The binder covers a surface of an SRPBCC family protein from Niallia that is built from several strands, their connecting loops and neighbouring helices. Aromatic and other nonpolar side chains lie there among many acidic ones. The starting binder, a 91-residue minibinder, meets this surface mainly through its fifth helix and the loop that follows, with further contacts from around its first and fourth helices.

Target sequence: MLADIKKVEEGYTAIFKRNFRYNAEQVWSALTDNEKLTAWFHNLEAEDLRIGGNIRFYMRDGTNTSIEMKILDFKEGVLLEYEWGEGSVRFEVAPSKAGSSLVLCEIFPNWTDHTPKDIAGWHASLEVLSSLLDGKVIEFPMERWEDLFKNYQQIKP

Starting binder sequence: QELLERLKKYYKNPEQVIGILGLLIRANDEEGKEAAKELKEEIEENEEEDERDEDTKELLKKLDIYSDDDASPEAKEKARKRFFRYIWPLV

Co-folded model of the target and the binder:
């Protein structure tokens, strides 16, 4: 399901809603436990899980080059928001009758030709996350990303 | 290489992406500042102001900040975050 894209006062949002047959704790650990986090998003490591702490993006290019992403909001088991470029990504996890739900909201200050690439990147990453929860670690699906990019490219907010 | 061929498919100006990657790998010191100035000059020499898309305009603004001795560390870090977002997920 493609993200729901809306224009808002601060720019734009892309909202992904996902339902899982796994409980909220299992989904939350995939966002916050580095063994699991790096399995679906190789660059990311959680370093200090609190408001004002950080998630770190490593380039993984053989150098120590990394980018600190400040945690903007945090509630254990429920909510994690951190910087992503000049915007943010916000994850909300809740129990449901069938298991759990995840809402990912990405905020963009500006919409440019690059924005669909970024949104498609998160969409593809959520597919890798879903595969990890099913017990399969897969590589970032570049061909799938290309199809997603073409779809998001057609959306003109 | 393989990266450049991928970038040619998805970016109007793949050389700008390579330049941004090179900038991110360099330290936040004189090398990074000089790289930012060089990339800005290359963009300005190759494109007239009315040919620049919104991504290019934003890159030029952030390159100015990154190479500015008077810019705060916070402003320079914010520029690094914008550079990163510009090249992800293709790099």
């Amino acid at each position: 399901m493609l993200a729901d894209i809306k224009k808002v006062e601060e720019g734009y949002t892309a909202i992904f809603k996902r339902n899982f047959r796994y409980n909220a704790e299992q989904v939350w650990s995939a966002l916050t436990d580095n063994e699991k986090l790096t399995a679906w998003f190789h660059n990311l490591e959680a370093e200090d899980l609190r408001i004002g702490g950080n998630i770190r993006f490593y380039m993984r290019d053989g150098t120590n080059t990394s980018i600190e992403m400040k945690i903007l909001d945090f509630k254990e088991g429920v909510l994690l928001e951190y910087e992503w470029g000049e915007g943010s990504v916000r994850f909300e996890v809740a129990p449901s009758k069938a298991g759990s739900s995840l809402v990912l909201c990405e905020i963009f200050p500006n919409w440019t030709d690059h924005t669909p690439k970024d949104i498609a990147g998160w969409h593809a990453s959520l597919e890798v996350l879903s595969s990890l929860l099913d017990g399969k670690v897969i590589e970032f699906p570049m061909e799938r990303w290309e199809d997603l990019f073409k779809n998001y490219q057609q959306i003109k907010p | 290489q393989e990266l450049l061929e991928r970038l040619k498919k998805y970016y109007k100006n793949p050389e700008q992406v390579i330049g941004i990657l090179g900038l991110l790998i360099r330290a936040n010191d004189e090398e990074g500042k000089e790289a930012a100035k060089e990339l800005k000059e290359e963009i300005e020499e190759n494109e007239e102001e009315d040919e620049r898309d919104e991504d290019t305009k934003e890159l030029l603004k952030k390159l100015d900040i990154y190479s500015d001795d008077d810019a705060s560390p916070e402003a320079k870090e914010k520029a690094r975050k914008r550079f990163f977002r510009y090249i992800w997920p293709l790099v």

All structures and binding outcomes here are computed, and none comes from an experiment. Each step makes one substitution in the parent sequence, meaning the best design up to that point.

## Step 1: E58A

In terms of predicted binding, E58A makes the binder far inferior to the parent sequence. E58, in the binder's fourth helix, lies near target E86, so alanine might be expected to relieve a repulsion. Instead, the variant cannot be placed reliably on the target. The contacts do not explain this, and E58 stays.

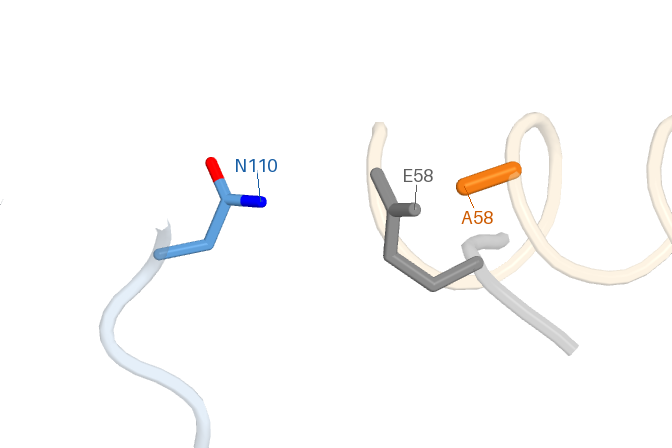
E58A is shown near target N110, with the old side chain in gray, the new one in orange and target residues in blue. The close-ups each come from a single predicted structure, whose polar contacts are dashed; a bond that most other predictions lack is treated as absent in the text.

## Step 2: K12R

When K12R is introduced, the modelled complex is much weaker. K12 sits in a binder loop and has no lasting contact with the target. Arginine preserves the positive charge, yet the variant's position on the target becomes uncertain, for no evident reason. Lysine is retained.

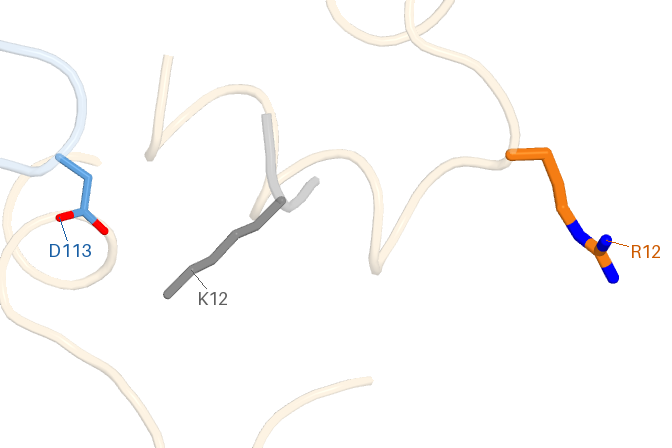
K12R is shown near target D113, with the variant laid onto the earlier design's pose.

## Step 3: R85Y

The R85Y variant is predicted to bind far less tightly than the parent sequence. R85, in the binder's fifth helix, forms salt bridges with target E106 and D118, hydrogen-bonds to the backbone of W84, and packs against G85, F108 and D118. Tyrosine still packs in this site and keeps the backbone hydrogen bond to target H114, but loses the salt bridges and the bond to W84. An uncharged ring probably suits this acidic site poorly, and the substitution is dropped.

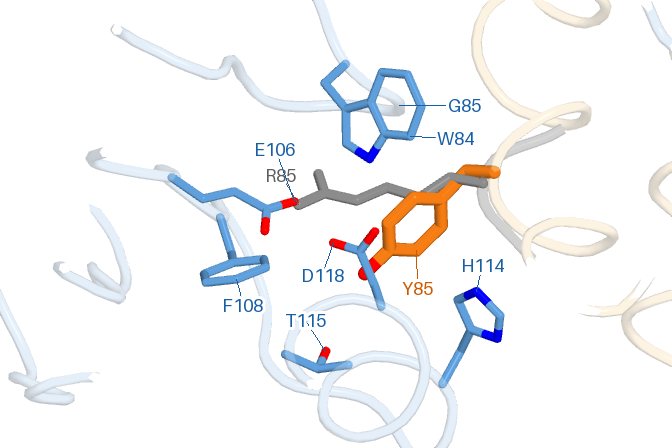
R85Y is shown among target residues including W84, E106, F108, H114 and D118.

## Step 4: Y11E

Swapping in Y11E is expected to leave a much weaker binder. Binder loop residue Y11 rests against target H114 and K117. Glutamate could in principle pair with the lysine, but the variant has no well-defined binding mode. The broad aromatic face may matter more here than a complementary charge, and Y11 remains.

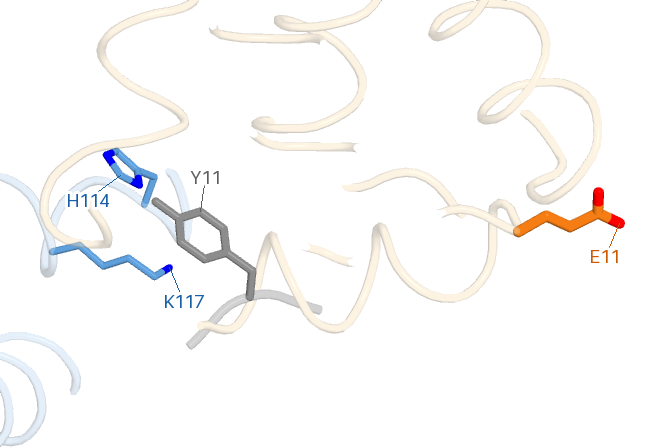
Y11E is shown beside target H114 and K117, with the variant superimposed on the earlier design's pose.

## Step 5: R85H

Relative to the parent sequence, R85H greatly weakens the computed association. Histidine packs against target M69, W84 and G85, but forms none of arginine's salt bridges to E106 and D118. Elsewhere, binder D55 gives up its hold on target T112 and D113 and pairs with K117. Like tyrosine, the short and mostly neutral histidine seems unable to replace a long positive side chain, so R85 is kept.

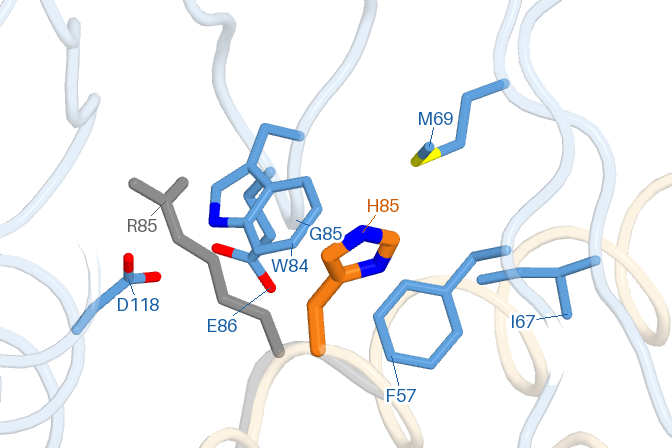
R85H is shown with target residues including M69, W84, G85 and D118.

## Step 6: N13F

With N13F in place, the parent sequence is outperformed in predicted binding. Neither asparagine nor phenylalanine at this binder loop position makes a persistent contact with the target, so the interface does not account for the gain. An effect on the loop's own conformation is possible but unproven. N13F is carried forward.

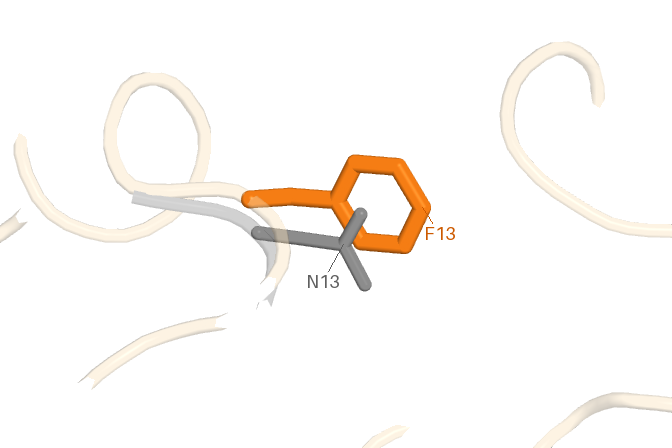
N13F is shown with no target residue close enough to be drawn.

## Step 7: D55S

As a partner for the target, the D55S variant is predicted to be far inferior to the parent sequence. D55, in the binder's fourth helix, hydrogen-bonds to target T112 and to the backbone of D113 and H114. Serine keeps some packing on T112 and a hydrogen bond to H114, while the backbone bonds from binder R85 and W88 to H114 disappear. A small hydroxyl probably cannot hold this stretch of the target as a carboxylate does. D55 stays.

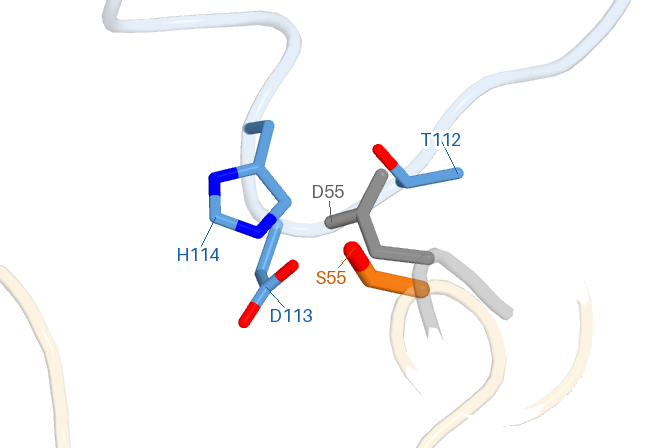
D55S is shown beside target T112, D113 and H114.

## Step 8: P89I

Introducing P89I gives a much weaker complex in the prediction. P89, in the binder's last loop, packs against target K117, G121, F140 and W145, and isoleucine touches the same residues. A few contacts appear elsewhere, while binder E54 and D55 lose their packing on target T112. Since the local partners are unchanged, proline's contribution may be its compact shape or its restraint of the backbone. The substitution is not kept.

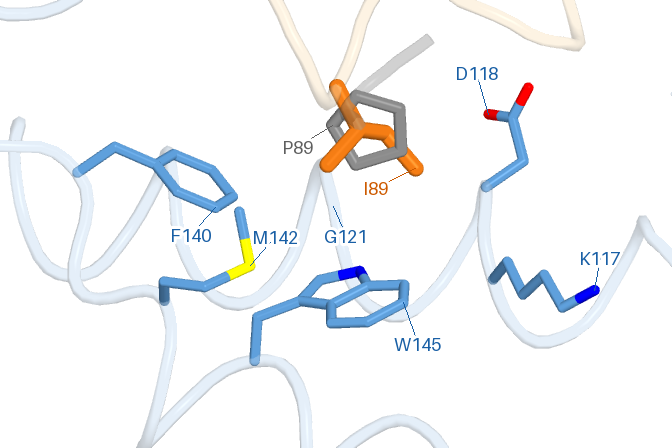
P89I is shown among target residues including K117, G121, F140 and W145.

## Step 9: R85E

The modelled R85E complex holds together far less tightly than that of the parent sequence. The binder's salt bridge to target D118 gives way to a close approach of negative charges, and packing on target W84 and F108 is lost. As with tyrosine and histidine, the missing positive charge is a likely cause, here compounded by repulsion. Arginine remains.

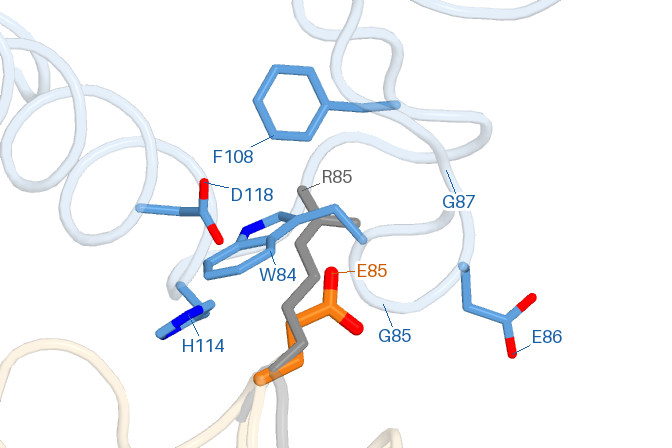
R85E is shown with target residues including W84, G85, F108 and D118.

## Step 10: K81S

Swapping in K81S should leave a roughly equal binder, according to the prediction. K81, in the binder's fifth helix, forms a salt bridge with target E83 and packs on E83 and G85, whereas serine only grazes I67. Binder L24 and I25 gain packing on target M59, and L24 also on I67, although binder E54 and D55 lose some contacts. The new packing may offset the losses, or the salt bridge may contribute little. With no clear gain, K81 stays.

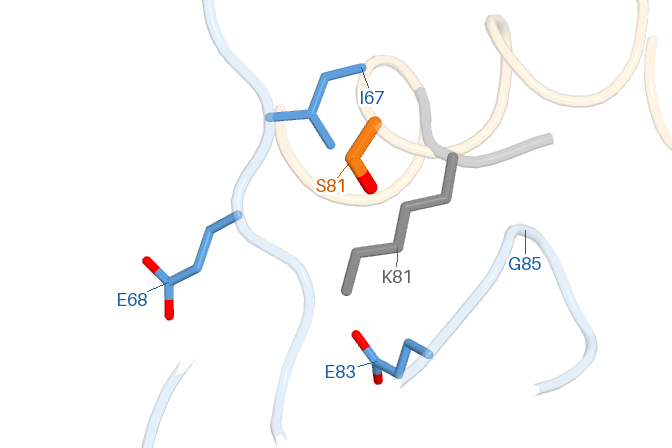
K81S is shown near target I67, E68, E83 and G85.

## Step 11: E77V

E77V sharply weakens the predicted association relative to the parent sequence. E77, also in the binder's fifth helix, only brushes target I67 and E68, and valine makes no consistent contact. So small a change in contacts does not explain the result, though valine's low helix propensity could contribute. E77 is retained.

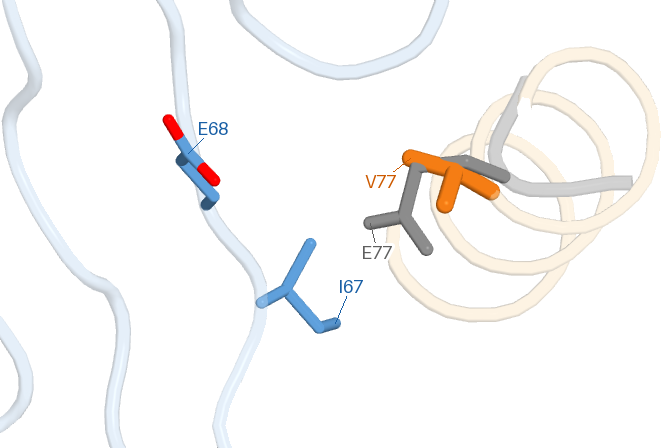
E77V is shown near target I67 and E68.

## Step 12: R80I

If R80I is made, the parent sequence is by far the better binder in the calculation. R80 reaches from the binder's fifth helix to hydrogen-bond with the backbone of target S66. Isoleucine has no side-chain donor and does not engage the target, and binder Y10 and P89 also lose contacts with target K117. The arginine may help fix the binder's position on the target, and it is kept.

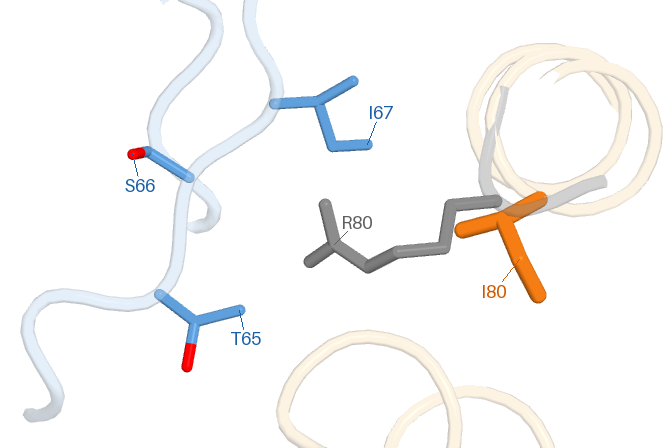
R80I is shown beside target T65, S66 and I67.

## Step 13: I25R

For binding the target, I25R is predicted to make the binder superior to the parent sequence. I25, in the binder's second helix, makes only glancing contact with target D61, T63 and T65. Arginine forms a salt bridge with D61. A long positive side chain plausibly suits this polar, acidic loop better than a hydrophobic one does. I25R joins N13F in the parent sequence.

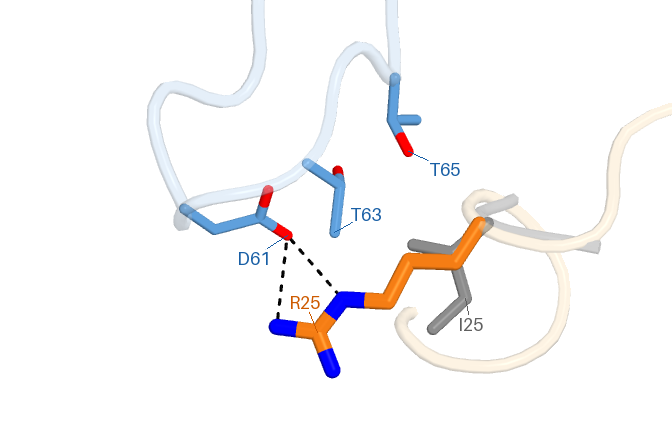
I25R is shown with target D61, T63 and T65.

## Step 14: P89I

When P89I is introduced into the updated parent sequence, the computed complex is much weaker. Isoleucine still packs on target K117, F140 and W145, but no longer on G121. Binder W88 loses its backbone hydrogen bond to target H114, and binder L90 its packing on W145, despite gains such as a salt bridge from binder K9 to target E146. This fits the idea that proline shapes the loop and so positions its neighbours. P89 stays.

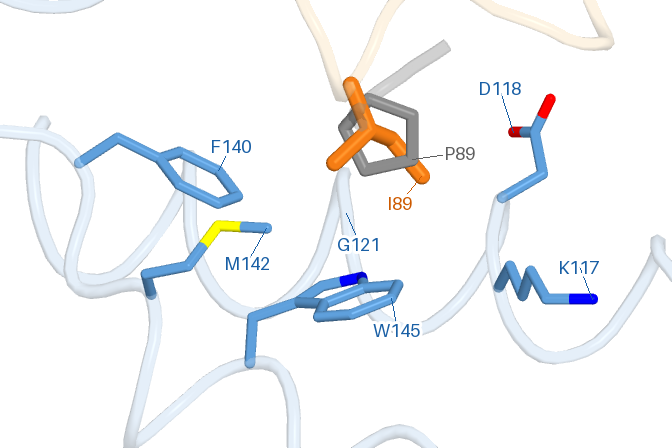
P89I is shown against target residues including K117, G121, F140 and W145.

## Step 15: D55S

The D55S variant of the updated parent sequence is expected to bind far less tightly. Aspartate's hydrogen bonds to target T112 and the H114 backbone, along with its packing on T112, are replaced by a hydrogen bond from serine to D113. New contacts from binder K9, Y11 and D53 apparently do not compensate. Serine again seems to anchor this segment less well, and D55 is retained.

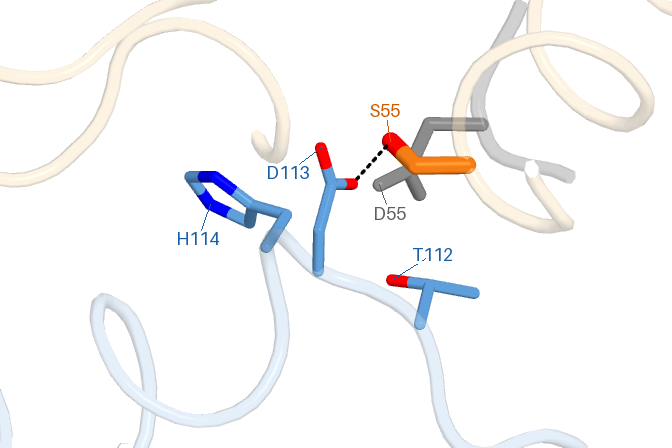
D55S is shown next to target T112, D113 and H114.

## The final design and the target's preferences

The best design is N13F/I25R. It is predicted to bind far better than the starting binder, and its interface is modelled with confidence.

Final binder sequence: QELLERLKKYYKFPEQVIGILGLLRRANDEEGKEAAKELKEEIEENEEEDERDEDTKELLKKLDIYSDDDASPEAKEKARKRFFRYIWPLV

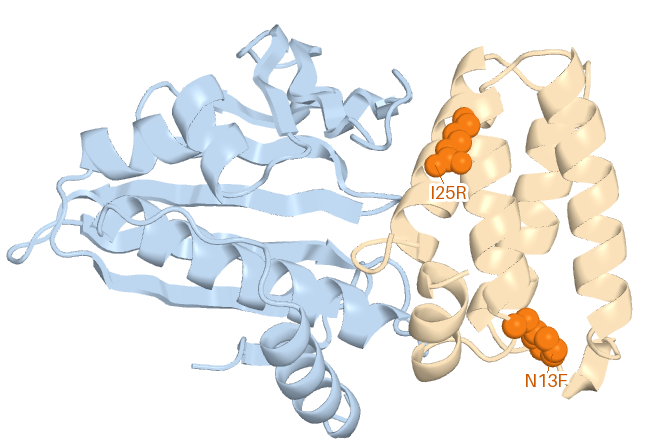
The whole final complex is shown with the target in pale blue, the binder in pale orange and the side chains that differ from the start as orange spheres.

The predictions favor a hydrophobic centre supported by specific polar contacts. Binder F84 packs on target F57, I67, M69 and W84, binder W88 on F41, F57, W84 and W122, and binder Y10 on W145 and F149. These positions appear suited to large aromatic side chains, although none was varied. Tyrosine is preferred to glutamate at binder position 11, against target K117, and proline to isoleucine at 89.

Among the binder's polar positions, the predictions favor arginine at 85 for target E106 and D118, at 80 for the S66 backbone, and at 25 for D61. They favor aspartate at 55 for the T112 to H114 segment. Position 81 tolerates serine, and phenylalanine at 13 helps without a steady target contact.

Substitutions to avoid on this evidence include neutral rings or an acid at 85, serine at 55 and isoleucine at 80. Weak or seemingly unfavorable contacts are also no guarantee that a position is free to change, since K12R, E58A and E77V each carry a large predicted cost.